# Mutations in a minibinder against the ribonuclease VapC

The surface of the bacterial ribonuclease VapC covered by this binder was largely helical, with nonpolar side chains and exposed loop backbone lying between an acidic patch and a pair of arginines. All structures and changes in binding described here came from computation, and none was measured in the laboratory.

Target sequence: MRLVDSCGWIEFFTNGPSADEYEAELSASPERIVVPTVVLHEVYKFLLRTAGEETALRCAGRMTSCRIVDLDAVIALEGADLAVRHKLAMADAIVLATASREGAELVTSDADLKGLPSVRFLPKK

Starting binder sequence: MKKKTKEEKRREKLERAKERLRKLMERIIDFLEENGGSDDEETKRKLEYKLDRFYVNAKIVANL

The binder's second helix made most of the contacts, while the first reached the target's Asn15 and Asp20. Each step mutated the running best, initially the starting design, and was compared with it.

## Arg53Gln

Arg53, in the binder's second helix, packed against the target's Phe12 and Ala19, hydrogen-bonded to Asn15 and formed salt bridges with Asp20 and Glu23. The complex bearing Arg53Gln was predicted to be tighter than the starting one, and this design became the running best. Gln53 gave up the salt bridges but hydrogen-bonded to the Phe12 backbone and packed against Phe12 and Phe13. A shorter, neutral side chain may have sat more comfortably beside these rings.

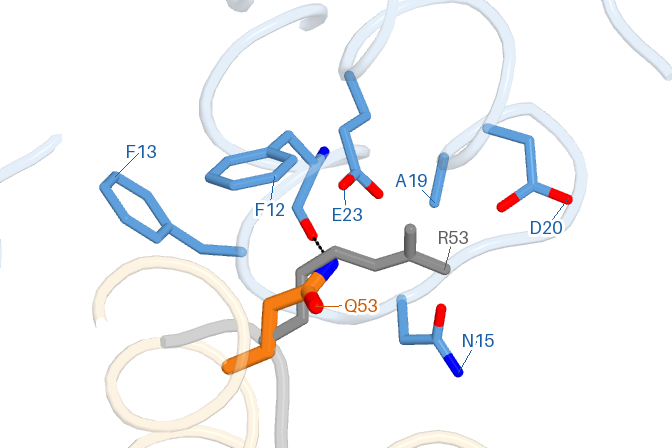
Arg53Gln near the target's Phe12, Phe13, Asp20 and Glu23, with the old side chain in gray, the new one in orange and target residues in blue. Dashes in these pictures mark polar contacts in a single prediction; some don't hold up in repeat predictions, and the text doesn't count them.

## Arg45Trp

The binder's Arg45, early in the same helix, hydrogen-bonded to the backbone of the target's Ser27. With Arg45Trp, the binder was expected to bind about as well as the running best, which was retained. The tryptophan rested against Ser27, apparently exchanging a polar contact for packing of similar worth.

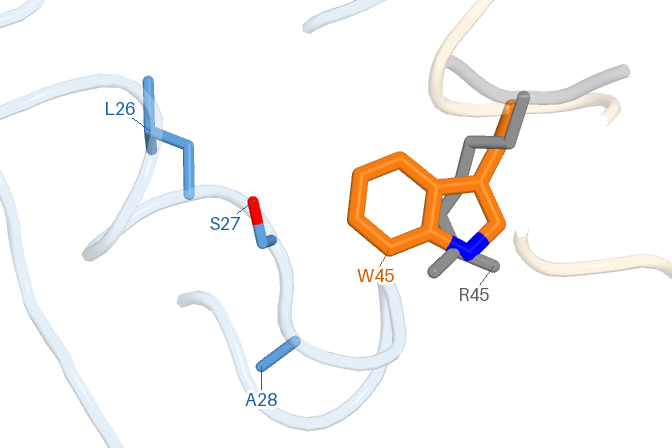
Arg45Trp beside the target's Leu26, Ser27 and Ala28.

## Tyr49Leu

One turn along, the binder's Tyr49 lay against the target's Phe12, Leu26 and Arg62 and hydrogen-bonded to the Leu26 backbone. When it was changed to leucine, the result was a large improvement in predicted binding, and the mutation was carried forward. Leu49 packed against Phe12, Ser27 and Arg62, while the binder's Arg45 gained hydrogen bonds to the backbone of Leu26 and Ala28. The smaller side chain probably preserved nonpolar contact while giving its neighbor access to that backbone.

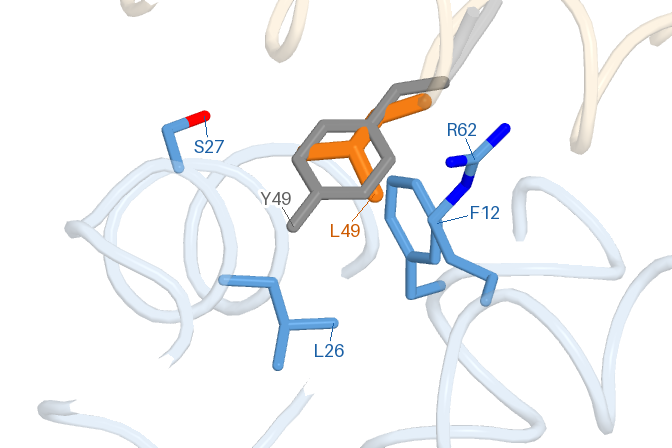
Tyr49Leu among the target's Phe12, Leu26, Ser27 and Arg62.

## Arg45Glu/Asn57Asp

Besides those backbone bonds, the binder's Arg45 now touched the target's Pro30. Its Asn57 hydrogen-bonded to the Phe13 backbone and contacted Thr14. Arg45Glu/Asn57Asp left the modelled hold on the target far looser, and the pair was discarded. No reliable placement of the binder emerged. Both mutations replaced hydrogen-bond donors with carboxylates, which pair poorly with backbone carbonyls, but this step could not apportion the loss.

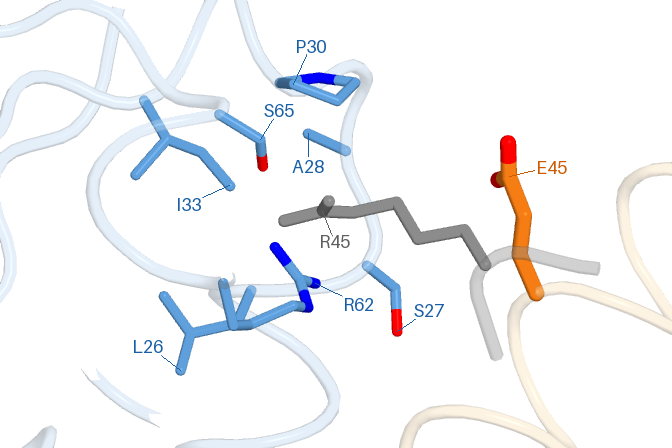
Arg45Glu with the target's Leu26, Ser27, Ala28, Pro30 and Arg62.

## Glu48Ala/Asp52Glu

The binder's Glu48 and Asp52 both formed salt bridges with the target's Arg62, and Asp52 also paired with Arg58 and touched Phe13. Here Glu48Ala/Asp52Glu sharply lowered predicted binding and was set aside. Ala48 scarcely reached Arg62, while Glu52 kept its bridge to Arg62 and touched Phe13 and Cys59, but lost Arg58. Thinning this charged network was a plausible cause, although neither mutation was tested alone.

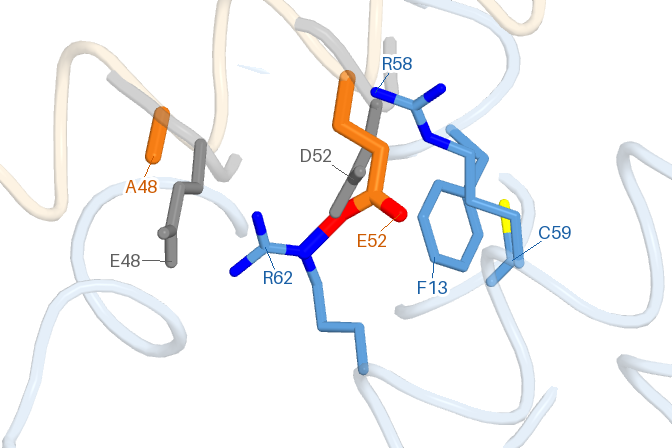
Glu48Ala/Asp52Glu facing the target's Phe13, Arg58, Cys59 and Arg62.

## Arg45Glu

The binder's Arg45, which contacted the target's Leu26, Ala28 and Pro30, was next mutated by itself. Arg45Glu was predicted to give a much worse binder and was not kept. Glu45 formed a salt bridge with Arg62 in place of the backbone bonds and the Pro30 contact. A further acid beside an arginine that already had two partners seemed poor compensation for releasing this edge of the site.

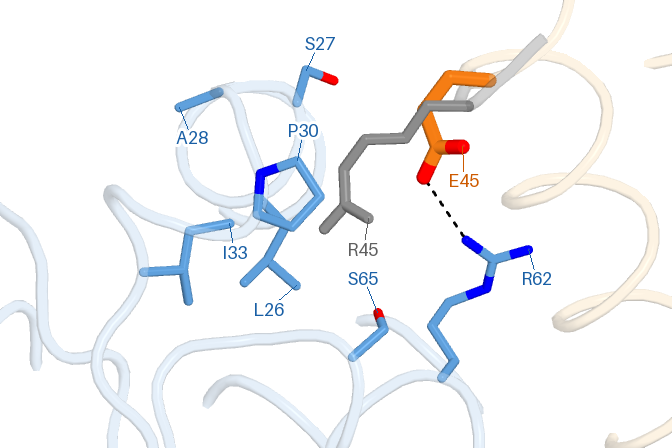
Arg45Glu shown with the target's Leu26, Ala28, Pro30 and Arg62.

## Val56His

Val56, in the binder's second helix, packed against the target's Phe13, Leu47 and Thr55. The complex bearing Val56His was predicted to be far looser than that of the running best, so valine stayed. The model could not place this binder with confidence. A larger, polar ring was probably hard to accommodate in a mostly nonpolar recess.

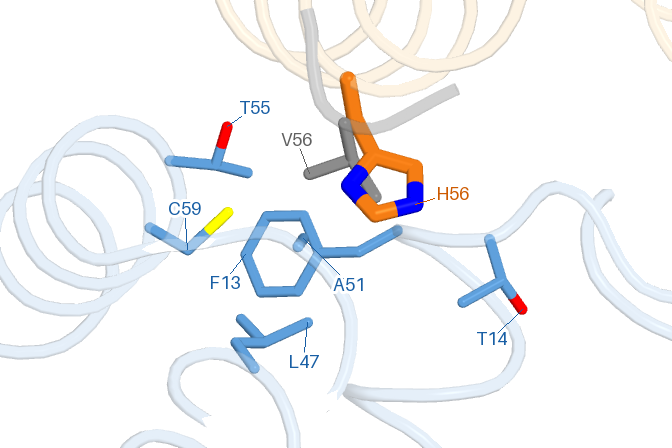
Val56His near the target's Phe13, Thr14, Leu47 and Thr55.

## Asn57Asp

The binder's Asn57, bonded to the target's Phe13 backbone and resting against Thr14, was also mutated alone. With Asn57Asp, the binder was expected to bind more loosely, and the mutation was dropped. Asp57 only grazed Phe13, Thr14 and Asn15. Although similar in shape to asparagine, aspartate lacks the amide NH₂ that presumably supplied the backbone bond.

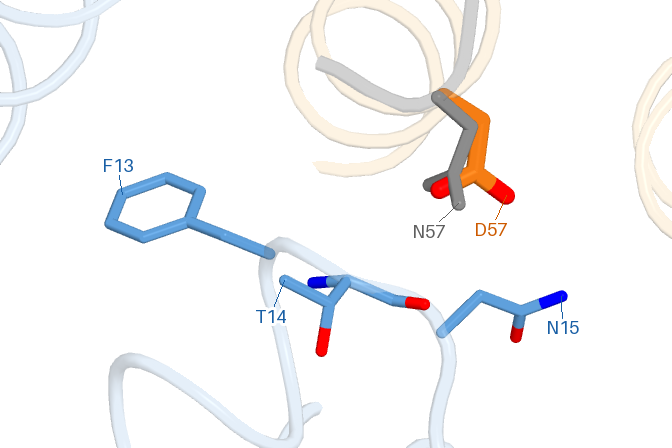
Asn57Asp beside the target's Phe13, Thr14 and Asn15.

## Leu49Arg

The binder's Leu49, packed against the target's Phe12, Ser27 and Arg62, was changed to arginine. The result was a steep decline in predicted binding, and leucine was retained. Arg49 gained a salt bridge to Glu23, but the binder's Arg45 lost its contacts with Leu26, Ala28 and Pro30. Like the original tyrosine, a long side chain here may have hindered its neighbor.

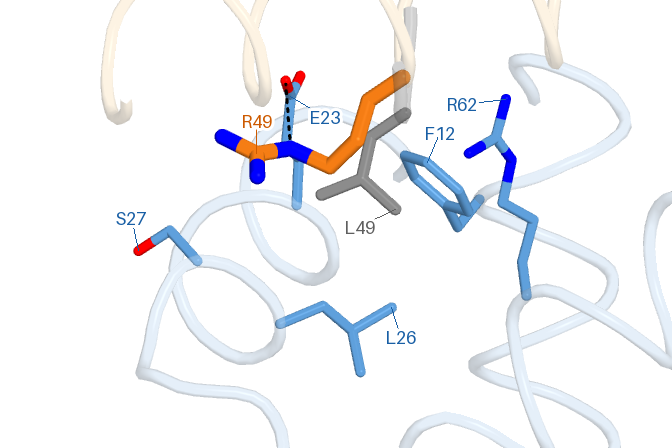
Leu49Arg with the target's Phe12, Glu23, Leu26, Ser27 and Arg62.

## Arg27Met/Asp52Glu

Arg27, in the binder's first helix, hydrogen-bonded to the target's Asn15 and paired with Asp20, while the binder's Asp52 bridged Arg58 and Arg62. Arg27Met/Asp52Glu left the computed hold much looser and was rejected. Met27 made almost no contact, Glu52 again paired only with Arg62, and the binder's Arg45 lost its backbone bonds. The longer acid may have been unable to span both arginines, but the loss of Arg27 could equally have mattered.

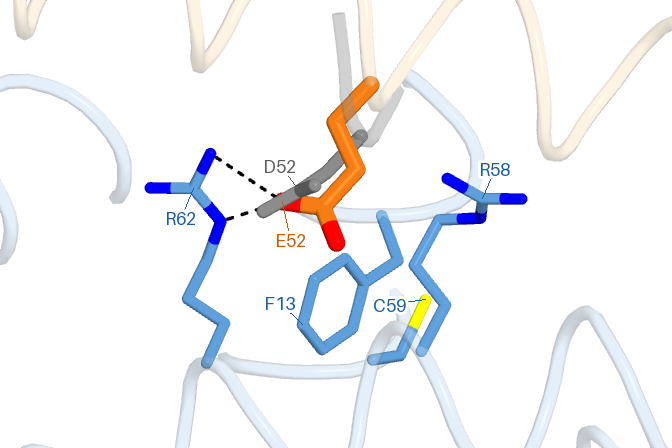
Asp52Glu opposite the target's Phe13, Arg58, Cys59 and Arg62.

## Arg45Trp with Leu49 present

Tryptophan was tried again at binder position 45, where arginine now bonded to the target's Leu26 and Ala28 backbone and touched Pro30. Here Arg45Trp raised predicted binding and joined the running best. Trp45 kept hydrogen bonds to both residues and spread across Ser27, Pro30, Ile33, Arg62 and Cys66. The same mutation had been neutral beside Tyr49, which suggested that the smaller Leu49 made room for the indole ring.

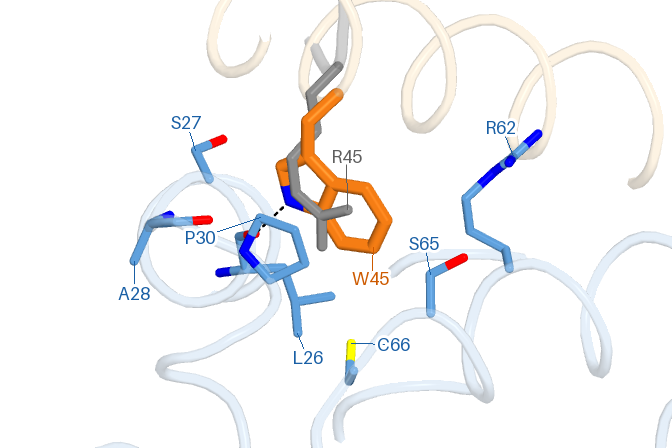
Arg45Trp among the target's Leu26, Ser27, Ala28, Pro30, Arg62 and Cys66.

## Lys59Gln

Lys59, near the end of the binder's second helix, only brushed the target's Ala51, Glu54 and Thr55. Lys59Gln was predicted to be an essentially neutral change, and the running best stood. Gln59 packed against Ala51, but this peripheral contact appeared to add little.

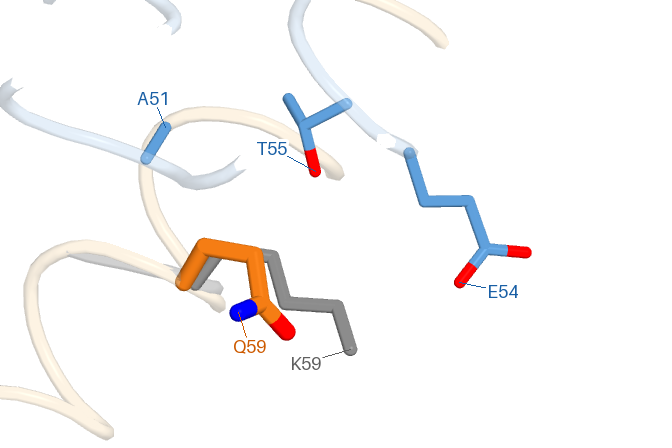
Lys59Gln near the target's Ala51, Glu54 and Thr55.

## Arg27Phe/Gln53Leu

The binder's Arg27 paired with the target's Asp20, and its Gln53 bonded to the Phe12 backbone while touching Phe12 and Asn15. The complex bearing Arg27Phe/Gln53Leu was predicted to be far looser, and neither mutation was kept. No dependable arrangement of the two proteins was found. Neither new side chain could make the polar interaction it replaced, a likely cause, though their separate effects remained unknown.

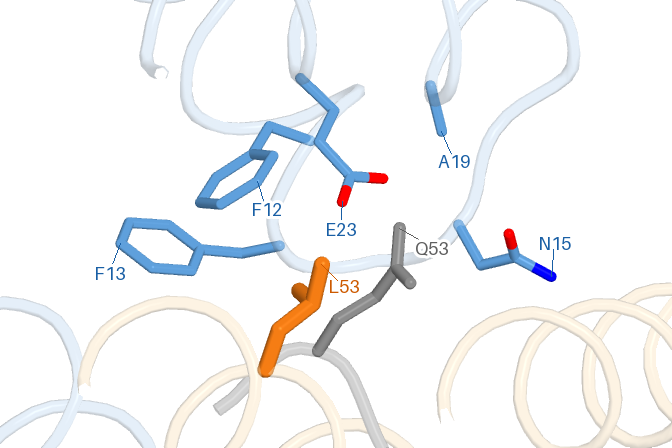
Gln53Leu with the target's Phe12, Phe13, Asn15, Ala19 and Glu23.

## Lys50His

The binder's Lys50 formed a salt bridge with the target's Glu23. With Lys50His, the binder was expected to bind less tightly, so lysine remained. His50 hydrogen-bonded to Glu23, and the binder's Arg27 gained a bridge to that residue. A mostly uncharged histidine was probably a weaker partner for the acid.

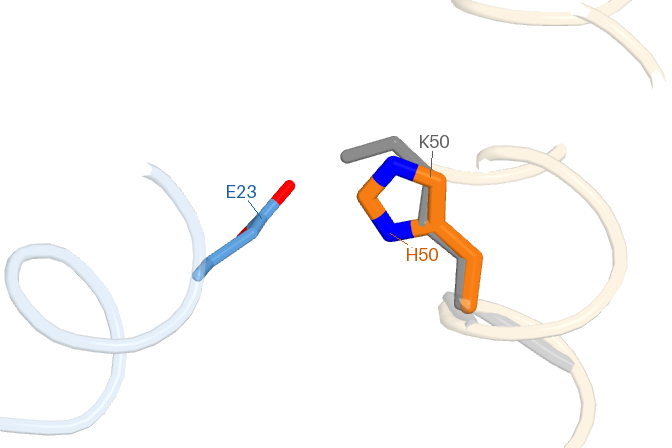
Lys50His facing the target's Glu23.

## Leu51Ile

The binder's Leu51, which made only glancing contact with the target's Arg58, was changed to isoleucine. The result was no appreciable change in predicted binding, and leucine was kept. Ile51 was similarly remote from Arg58, consistent with a position at the margin of the interface.

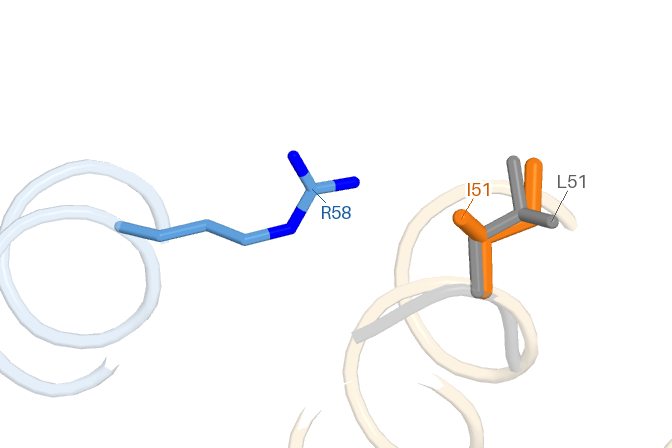
Leu51Ile near the target's Arg58.

## Tyr55Val/Ile60Leu

The binder's Tyr55 lay against the target's Thr55 and Arg58, whereas its Ile60 hardly reached Thr14 and Thr50. Tyr55Val/Ile60Leu left the modelled hold tighter, and both mutations entered the running best. Val55 kept the tyrosine's partners, Leu60 packed against both threonines, and the binder's Asn63 gained a bond to the Thr50 backbone. This end of the helix may have seated more closely, but neither mutation could be credited alone.

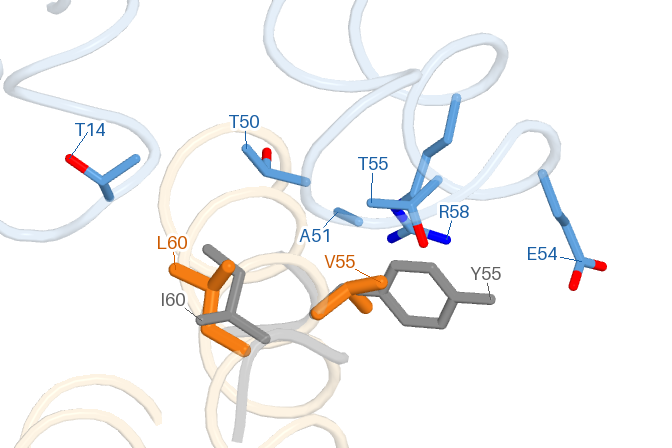
Tyr55Val/Ile60Leu with the target's Thr14, Thr50, Thr55 and Arg58.

## Glu42Asn/Glu48Trp

The binder's Glu42 just grazed the target's Ser27, while its Glu48 packed against Arg62 and formed a salt bridge with it. Here Glu42Asn/Glu48Trp kept predicted binding about steady and was not adopted. Asn42 stayed peripheral, and Trp48 lay against Arg62. Aromatic packing on the arginine may have offset the lost bridge.

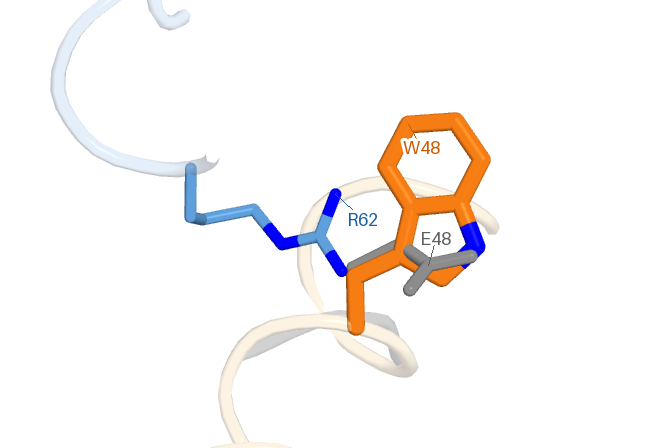
Glu48Trp beside the target's Arg62.

## The resulting design

The best design overall carried Arg45Trp/Tyr49Leu/Arg53Gln/Tyr55Val/Ile60Leu. It was predicted to bind far better than the starting design, and its interface was modelled with confidence.

Final binder sequence: MKKKTKEEKRREKLERAKERLRKLMERIIDFLEENGGSDDEETKWKLELKLDQFVVNAKLVANL

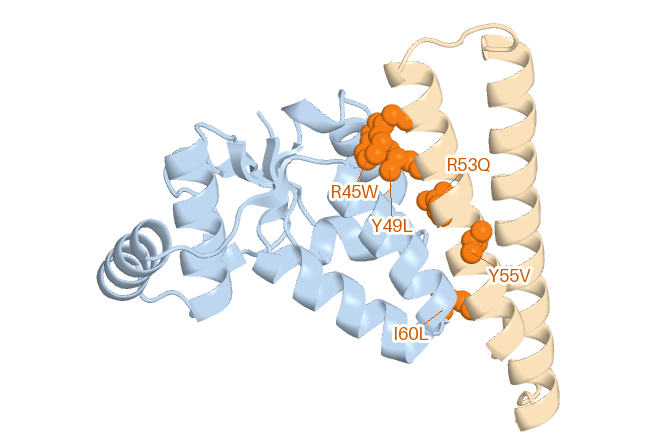
The whole final complex, with the target in pale blue, the binder in pale orange and side chains that differ from the start as orange spheres.

## What the predictions favored against VapC

The predictions favored compact side chains along the binder's second helix: leucine at 49 against the target's Phe12 and Leu26, and valine at 56 against Phe13 and Leu47. Once Leu49 was present, tryptophan suited position 45, combining backbone bonds with packing around Pro30. Neutral amides at 53 and 57 bonded to the backbone of Phe12 and Phe13, and Val55 and Leu60 were favored as a pair.

Around this core, the favored design matched the target's charges, with Lys50 opposite Glu23, Arg27 opposite Asp20 and Asp52 spanning Arg58 and Arg62, although positions 27 and 52 were only mutated alongside others. Positions 42, 48, 51 and 59 tolerated some substitution.

The predictions argued against acids at 45 or 57, long side chains at 49, and histidine at 50 or 56. They also cautioned against valuing a salt bridge for its own sake, since new bridges from positions 45 and 49 came at the expense of backbone bonds and accompanied much weaker predicted binding.